Reading a nanobody interface with a DUF7716 protein

The target is a bacterial DUF7716 domain-containing protein, or possibly one domain of it: MQTFKGIQTLIAAVGSLPDCGFLYITGNSDTDTPAGLQSCTFLLPDTEEDELFIEDNSDYNSWLEAPTFSDIIENYTSKHPNASEAALIRAVLHYWEKDDFLD

The starting binder is a nanobody: DVQLVESGGGLVQPGGSLRLSCAASGFTVSDYSMGWFRQAPGKEREFIGAISSYRGYTYYAVSEKGRFTISRDNSKNTLYLQMNSLRPEDTAVYYCAARRGLLRGFRAEDFDYWGQGTLVTVSS

Co-folded model of the target and the binder:
């Protein structure tokens, strides 16, 4: 089980994320705001045992697919190479709400 | 106008195979995340697997990995569930479910539209 404390750590790790699977959050996480994303913990299952642990525990909710998160970050940075963390968070929130990339 | 209609259920022997179909109307299946659930008598509705709208990745309940395959045919606007190595405990009503856009999770409450179900009976 990999854990990422705050979206900033996910952004830093984006190049190492897998090409399938979900990122998970704890049930009380606020993924609809920048502050919420910066303060929540993201979980990435590594093994089938990790997936069973998540599946059997109602305290964890799925968030974004890992490849979707990577695509959001990479799409935005390809057009804005010096994008701030705040701009990247806005790109993620835009996709979450609109099912479409922010350009 | 969103409508889901399951078909392909029936009686099958243990160890057999069956393919379920979910015909969609009122939307394009590639714009929706879709899933398969089942409900045995006296039990809660159980997640089987899902396919995301984005990139079309498939996800399965860990207990069902290797036996079931979800696929999508965009030209027929139809979702499929291929079931192999069927067991008597697979006997249930099978439901197709859909949600516009992102796959949000694997719970029944994560899906907005439901078919009426198709009965699968696995018995000798």
């Amino acid at each position: 089980m990999q854990t990422f404390k705050g979206i900033q750590t996910l952004i830093a790790a984006v190049g190492s994320l897998p090409d399938c699977g979900f990122l998970y959050i704890t049930g009380n996480s606020d993924t609809d705001t920048p502050a919420g994303l910066q303060s929540c913990t993201f979980l990435l299952p590594d093994t089938e045992e990790d997936e069973l642990f998540i599946e059997d525990n109602s305290d964890y909710n799925s968030w974004l697919e890992a490849p979707t998160f990577s695509d959001i970050i990479e799409n935005y940075t390809s057009k804005h190479p010096n994008a701030s963390e705040a701009a990247l968070i806005r790109a993620v929130l835009h996709y979450w709400e609109k099912d479409d990339f922010l350009d | 106008d969103v409508q889901l209609v399951e078909s392909g259920g029936g009686l099958v022997q243990p160890g057999g195979s069956l393919r379920l179909s979910c015909a969609a109307s009122g939307f394009t299946v590639s714009d929706y995340s879709m899933g398969w659930f089942r409900q045995a008598p006296g039990k809660e509705r159980e997640f089987i697997g899902a396919i995301s709208s984005y990139r079309g990745y498939t996800y399965y309940a860990v207990s069902e990995k290797g036996r079931f395959t979800i696929s999508r045919d965009n030209s027929k606007n139809t979702l499929y569930l291929q079931m192999n190595s069927l067991r008597p405990e697979d006997t249930a009503v099978y439901y197709c479910a859909a949600r516009r856009g992102l796959l949000r999770g694997f719970r029944a409450e994560d899906f907005d539209y439901w078919g009426q179900g198709t009965l699968v009976t696995v018995s000798s």

The target's site mixes acidic residues, including Asp19, Glu65, Asp71 and Asp99, with the aromatic Phe22, Tyr95 and Trp96. The nanobody meets it with its CDR2 and CDR3 loops and part of its framework. Numbering runs sequentially along each chain, without an antibody scheme. All structures here are computer models, and all effects on binding are predicted from them, not measured.

Which way does predicted binding move on changing the binder's serine 52 to arginine and leucine 103 to tyrosine? Sharply downward from the starting design, our baseline. Ser52 in CDR2 normally hydrogen-bonds to the target's Glu65, while Leu103 in CDR3 rests against the target's Phe22. Larger side chains may crowd these spots, but the variant cannot be placed reliably, so its contacts are unknown.

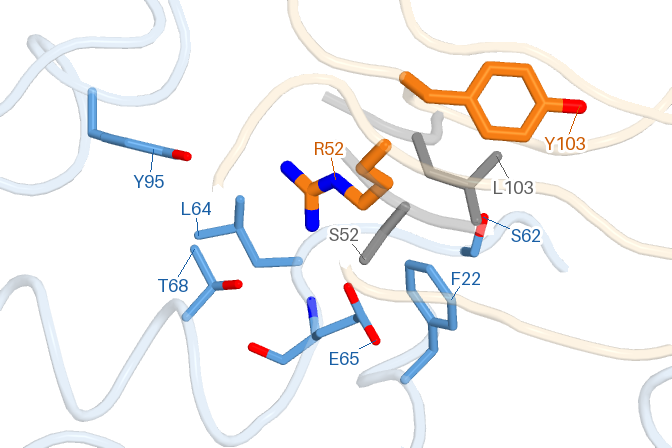
Leucine 103 to tyrosine and serine 52 to arginine, with old side chains gray, new ones orange, and target residues, including Phe22 and Glu65, blue. Here and below, any dashes link polar atoms that lie close in one sampled model; the description keeps to bonds found in a majority of the models.

What should serine 52 to arginine with tyrosine 54 to lysine do to binding? Impair it severely, the prediction says. The baseline's Tyr54, in CDR2, lies against the target's Thr68, Asp71 and Phe101 and hydrogen-bonds to Asp71. No dependable new arrangement emerges, which suggests that positive charge alone does not satisfy this acidic surface.

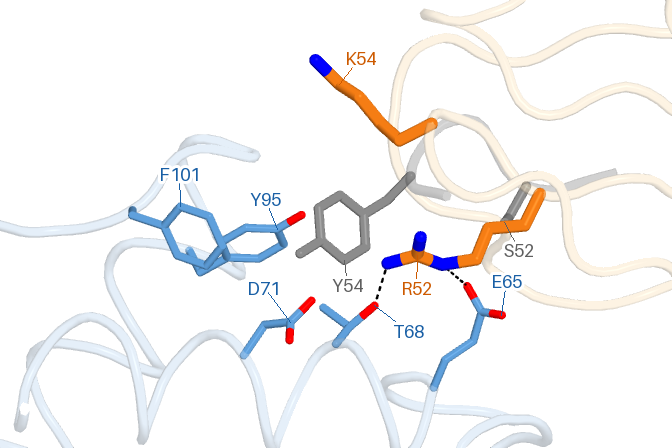
Serine 52 to arginine and tyrosine 54 to lysine, near the target's Glu65, Thr68 and Asp71.

Would arginine 55 to isoleucine with arginine 104 to serine be expected to raise or lower binding? Lower it, and greatly. Arg55 in CDR2 forms a salt bridge with the target's Asp71, and Arg104 in CDR3 leans on the target's Trp96 and hydrogen-bonds to its backbone. The new geometry is uncertain, but lost charge and reach are plausible causes.

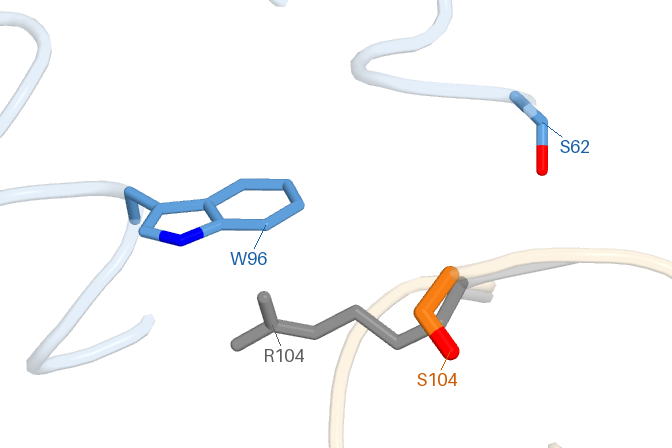
Arginine 104 to serine, overlaid on the baseline pose beside the target's Ser62 and Trp96.

Is predicted binding up, down or flat after tyrosine 54 to arginine and phenylalanine 106 to arginine? Down. Phe106 in CDR3 ordinarily joins Leu103 against the target's Phe22. Both replacements trade a ring for a flexible, charged chain, though the model is too unsure to show which matters.

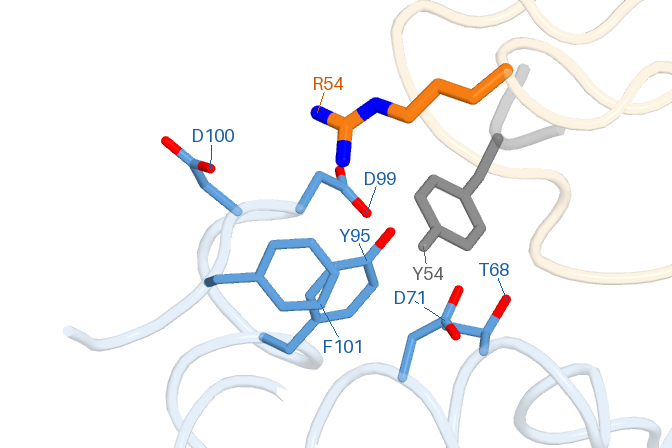
Tyrosine 54 to arginine, with the target's Thr68, Asp71 and Phe101.

Where does computed binding go with tyrosine 54 to isoleucine and leucine 103 to phenylalanine? Downward. Isoleucine cannot supply tyrosine's hydrogen bond to the target's Asp71, and phenylalanine may be too bulky beside the target's Phe22. Without a trustworthy structure, these explanations remain tentative.

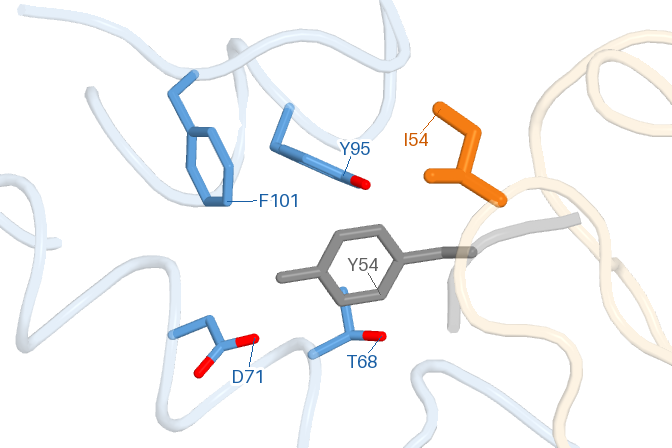
Tyrosine 54 to isoleucine, overlaid on the baseline pose near the target's Thr68, Asp71 and Phe101.

How do serine 52 to leucine and arginine 55 to proline affect predicted binding? They impair it badly. The hydroxyl that meets the target's Glu65 and the charge that meets its Asp71 both disappear. Proline may also distort CDR2, although the variant's position is unresolved.

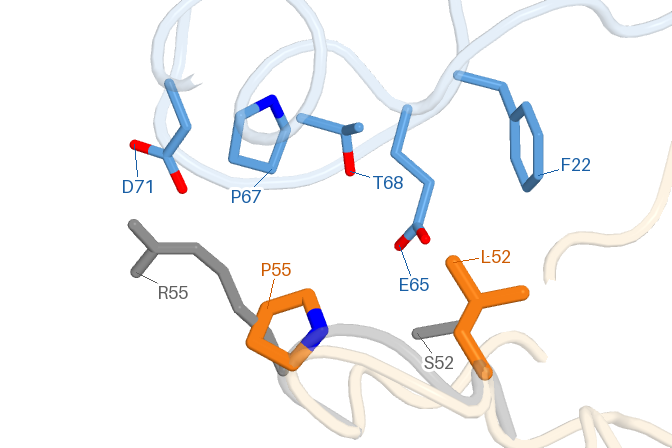
Serine 52 to leucine and arginine 55 to proline, overlaid on the baseline pose by the target's Glu65, Pro67 and Asp71.

Should leucine 102 to proline with phenylalanine 106 to arginine raise or lower binding? Neither; the prediction is about level, and the baseline stays. Leu102 in CDR3 nestles among the target's Leu64, Tyr95 and Trp96, with a backbone hydrogen bond to Asp99, whereas proline only grazes the surface. Arg106 gives up the target's Phe22 for a salt bridge with its Glu55, and the binder's Leu103 gains a backbone hydrogen bond to the target's Glu65. Gains and losses may cancel.

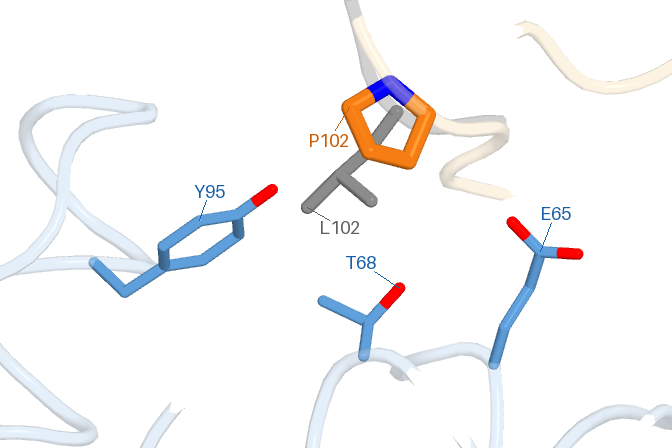
Leucine 102 to proline, with the old binder overlaid on the new pose near the target's Glu65, Thr68 and Tyr95.

Up, down or flat: what is predicted for tyrosine 59 to threonine with arginine 104 to leucine? Far down. Tyr59 in CDR2 covers the target's Gly21, Phe22 and Glu65 and hydrogen-bonds to that glutamate. The new contacts are unclear, but threonine is probably too short for this job, and leucine lacks the side-chain donors that Arg104 offers the target's Trp96 backbone.

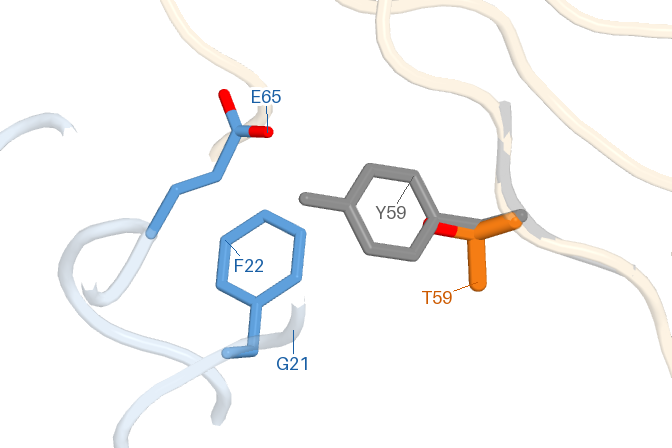
Tyrosine 59 to threonine, overlaid on the baseline pose with the target's Gly21, Phe22 and Glu65.

In which direction do tyrosine 59 to lysine and glycine 101 to serine move modelled binding? Steeply downward, with no convincing fit. Lysine could in principle pair with the target's Glu65, but offers its Phe22 no ring. Gly101 only brushes the target's Asp99, yet replacing it could restrict how CDR3 bends.

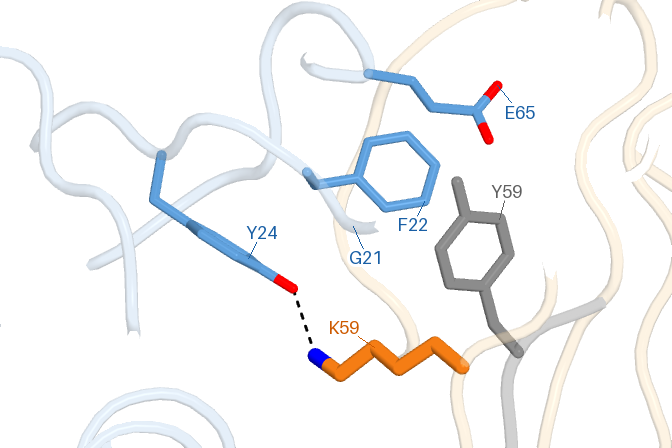
Tyrosine 59 to lysine, beside the target's Gly21, Phe22, Tyr24 and Glu65.

What do leucine 102 to tryptophan and leucine 103 to phenylalanine do to predicted binding? They impair it. These leucines touch the target's aromatic Tyr95, Trp96 and Phe22, so rings might seem natural partners. The model finds no secure placement, perhaps because large, rigid side chains do not fit the available space.

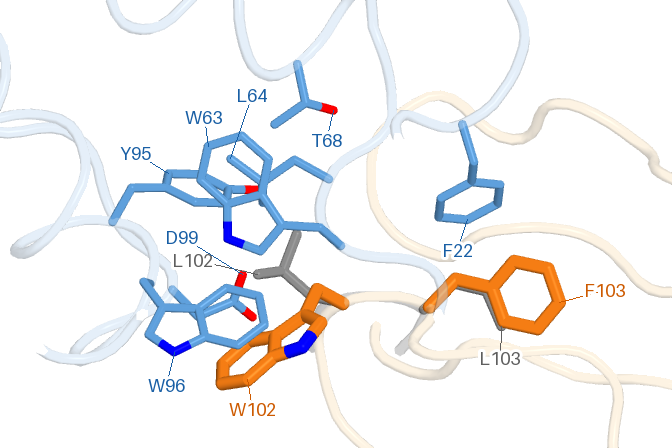
Leucine 102 to tryptophan and leucine 103 to phenylalanine, among the target's Phe22, Leu64, Tyr95 and Trp96.

Would you expect tyrosine 59 to arginine with leucine 103 to valine to raise or lower binding? The prediction is much lower. Both original residues touch the target's Phe22. Removing a ring and shortening its neighbour may leave that patch poorly covered, though no reliable structure confirms this.

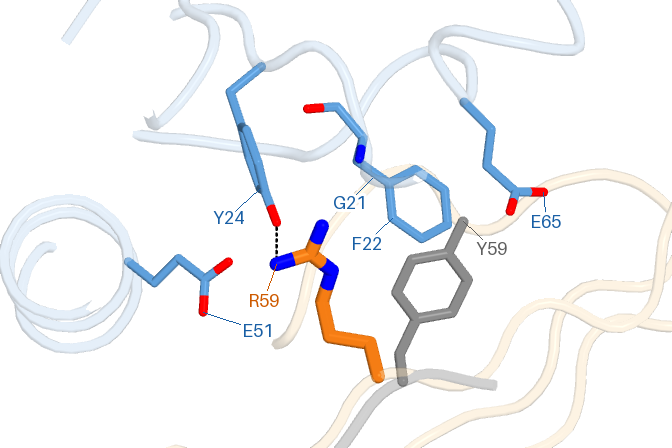
Tyrosine 59 to arginine, near the target's Phe22, Glu51 and Glu65.

Is computed binding up, down or flat after tyrosine 54 to alanine and leucine 102 to arginine? Up, and this variant becomes the baseline. Ala54 makes no lasting contact, so the tyrosine is dispensable here. Arg102 still lies against the target's Leu64 and Trp96, and adds a salt bridge to Asp99 and hydrogen bonds to the Tyr95 and Trp96 backbones. Its long stem and charged tip plausibly suit this mixed patch, though neither replacement is tested alone. Elsewhere, the binder's Arg104 lets go of Trp96, while its Arg107 gains a hydrogen bond to the target's Tyr60 backbone.

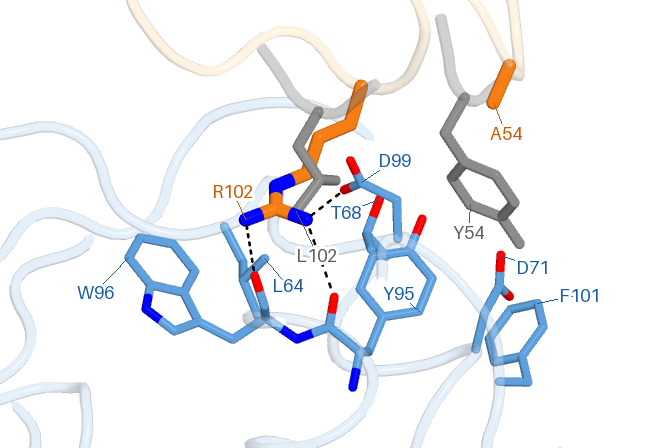
Leucine 102 to arginine and tyrosine 54 to alanine, with the target's Asp71, Tyr95, Trp96 and Asp99.

Which way does predicted binding move from this baseline with tyrosine 59 to glycine and leucine 103 to tyrosine? Far downward. Glycine removes a side chain that now hydrogen-bonds to both the target's Glu65 and its Gly21 backbone. A tyrosine at 103 apparently cannot compensate, and the binder's placement becomes doubtful.

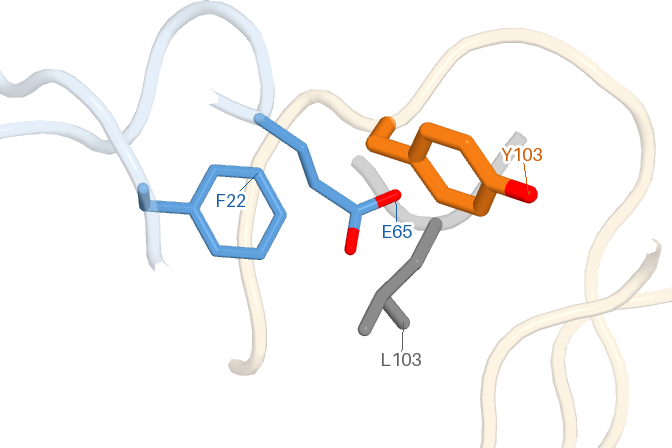
Leucine 103 to tyrosine, overlaid on the baseline pose by the target's Phe22 and Glu65.

How do leucine 103 to methionine and phenylalanine 106 to leucine affect predicted binding? They improve it greatly, and both join the baseline. Both positions touch the target's Phe22 before and after, so that contact alone does not explain the gain. More pliable side chains may let the interface settle differently. The binder's Ser52 and Arg102 gain hydrogen bonds to the target's Glu65 and Thr68, respectively, and its Arg55 gains a salt bridge to Asp19, while its Tyr57 leaves the target's Asp19 and Pro67.

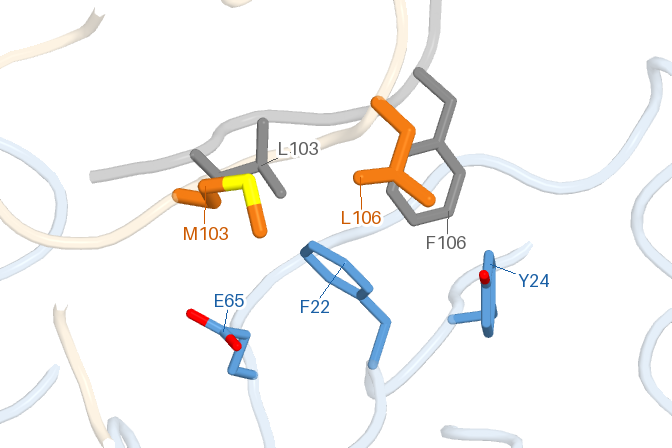
Leucine 103 to methionine and phenylalanine 106 to leucine, around the target's Phe22, Tyr24 and Glu65.

Should tyrosine 57 to aspartate with methionine 103 to glutamine raise or lower binding? Lower it drastically, according to the prediction. The baseline's Tyr57, in CDR2, rests on the target's Cys20. The variant has no clear pose, but aspartate may be repelled by the target's nearby Asp19, and polar glutamine probably suits its Phe22 less well than methionine does.

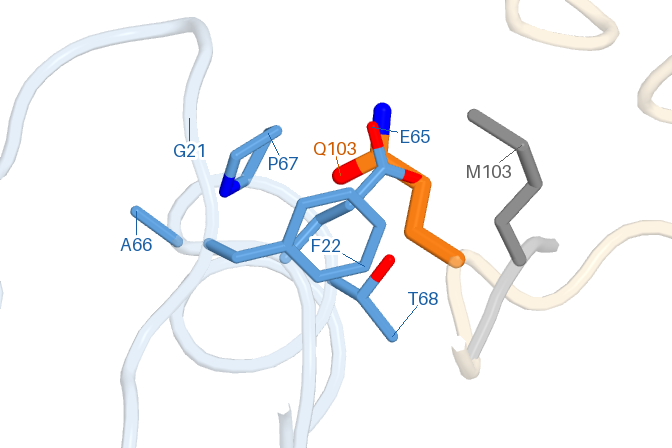
Methionine 103 to glutamine, overlaid on the baseline pose near the target's Gly21, Phe22 and Glu65.

Up, down or flat: where is predicted binding after arginine 55 to alanine and arginine 107 to tyrosine? Down. Arg55 forms salt bridges with the target's Asp19 and Asp71, while alanine scarcely reaches Asp19. Arg107 in CDR3 hydrogen-bonds to the target's Asn61 and Tyr60 backbone, while tyrosine merely skims Tyr60. Losing these polar links is the likely cost.

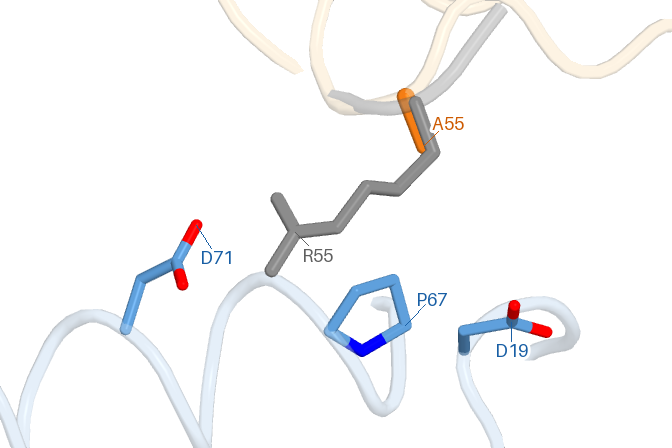
Arginine 55 to alanine, with the target's Asp19, Pro67 and Asp71.

The best design overall carries Ala54, Arg102, Met103 and Leu106. It has a confidently modelled interface and is predicted to bind far better than the start.

Its sequence is: DVQLVESGGGLVQPGGSLRLSCAASGFTVSDYSMGWFRQAPGKEREFIGAISSARGYTYYAVSEKGRFTISRDNSKNTLYLQMNSLRPEDTAVYYCAARRGRMRGLRAEDFDYWGQGTLVTVSS

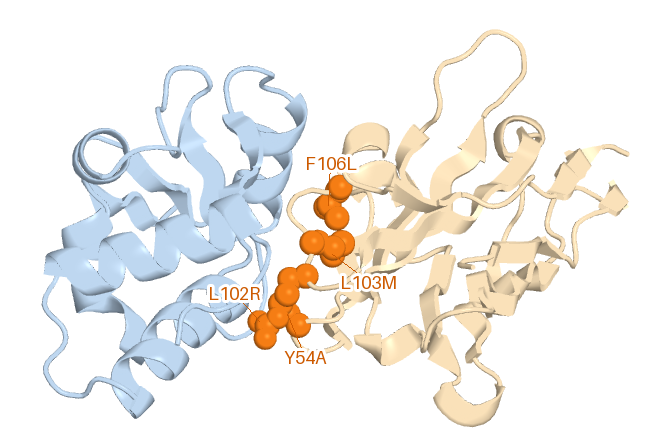
The whole final complex, with the target pale blue, the binder pale orange and side chains that differ from the start as orange spheres.

What does this target want? Since replacements come in pairs, lessons about single positions are inferences. Around the target's Phe22, the predictions favor a binder with tyrosine at 59, providing both a ring and a hydroxyl, and flexible, nonpolar methionine and leucine at 103 and 106. They also favor keeping the small, polar Ser52 facing the target's Glu65.

For the surrounding acids and backbone groups, the predictions favor well-placed arginines. In the final model, the binder's Arg55 pairs with the target's Asp19 and Asp71, Arg102 has shifted to the target's Thr68 and Asp71, Arg104 engages its Trp96 and Asp99, and Arg107 reaches its Tyr60 and Asn61. The binder's Val62, Lys65 and Arg99 also make contact but are untested, and position 54 can be small alongside Arg102.

The predictions argue against replacing the binder's Tyr59, enlarging Ser52, removing those arginines, placing an acid at 57, or putting an aromatic, shorter or polar side chain at 103. Added positive charge appears useful only where it can reach a partner while preserving the packing around it.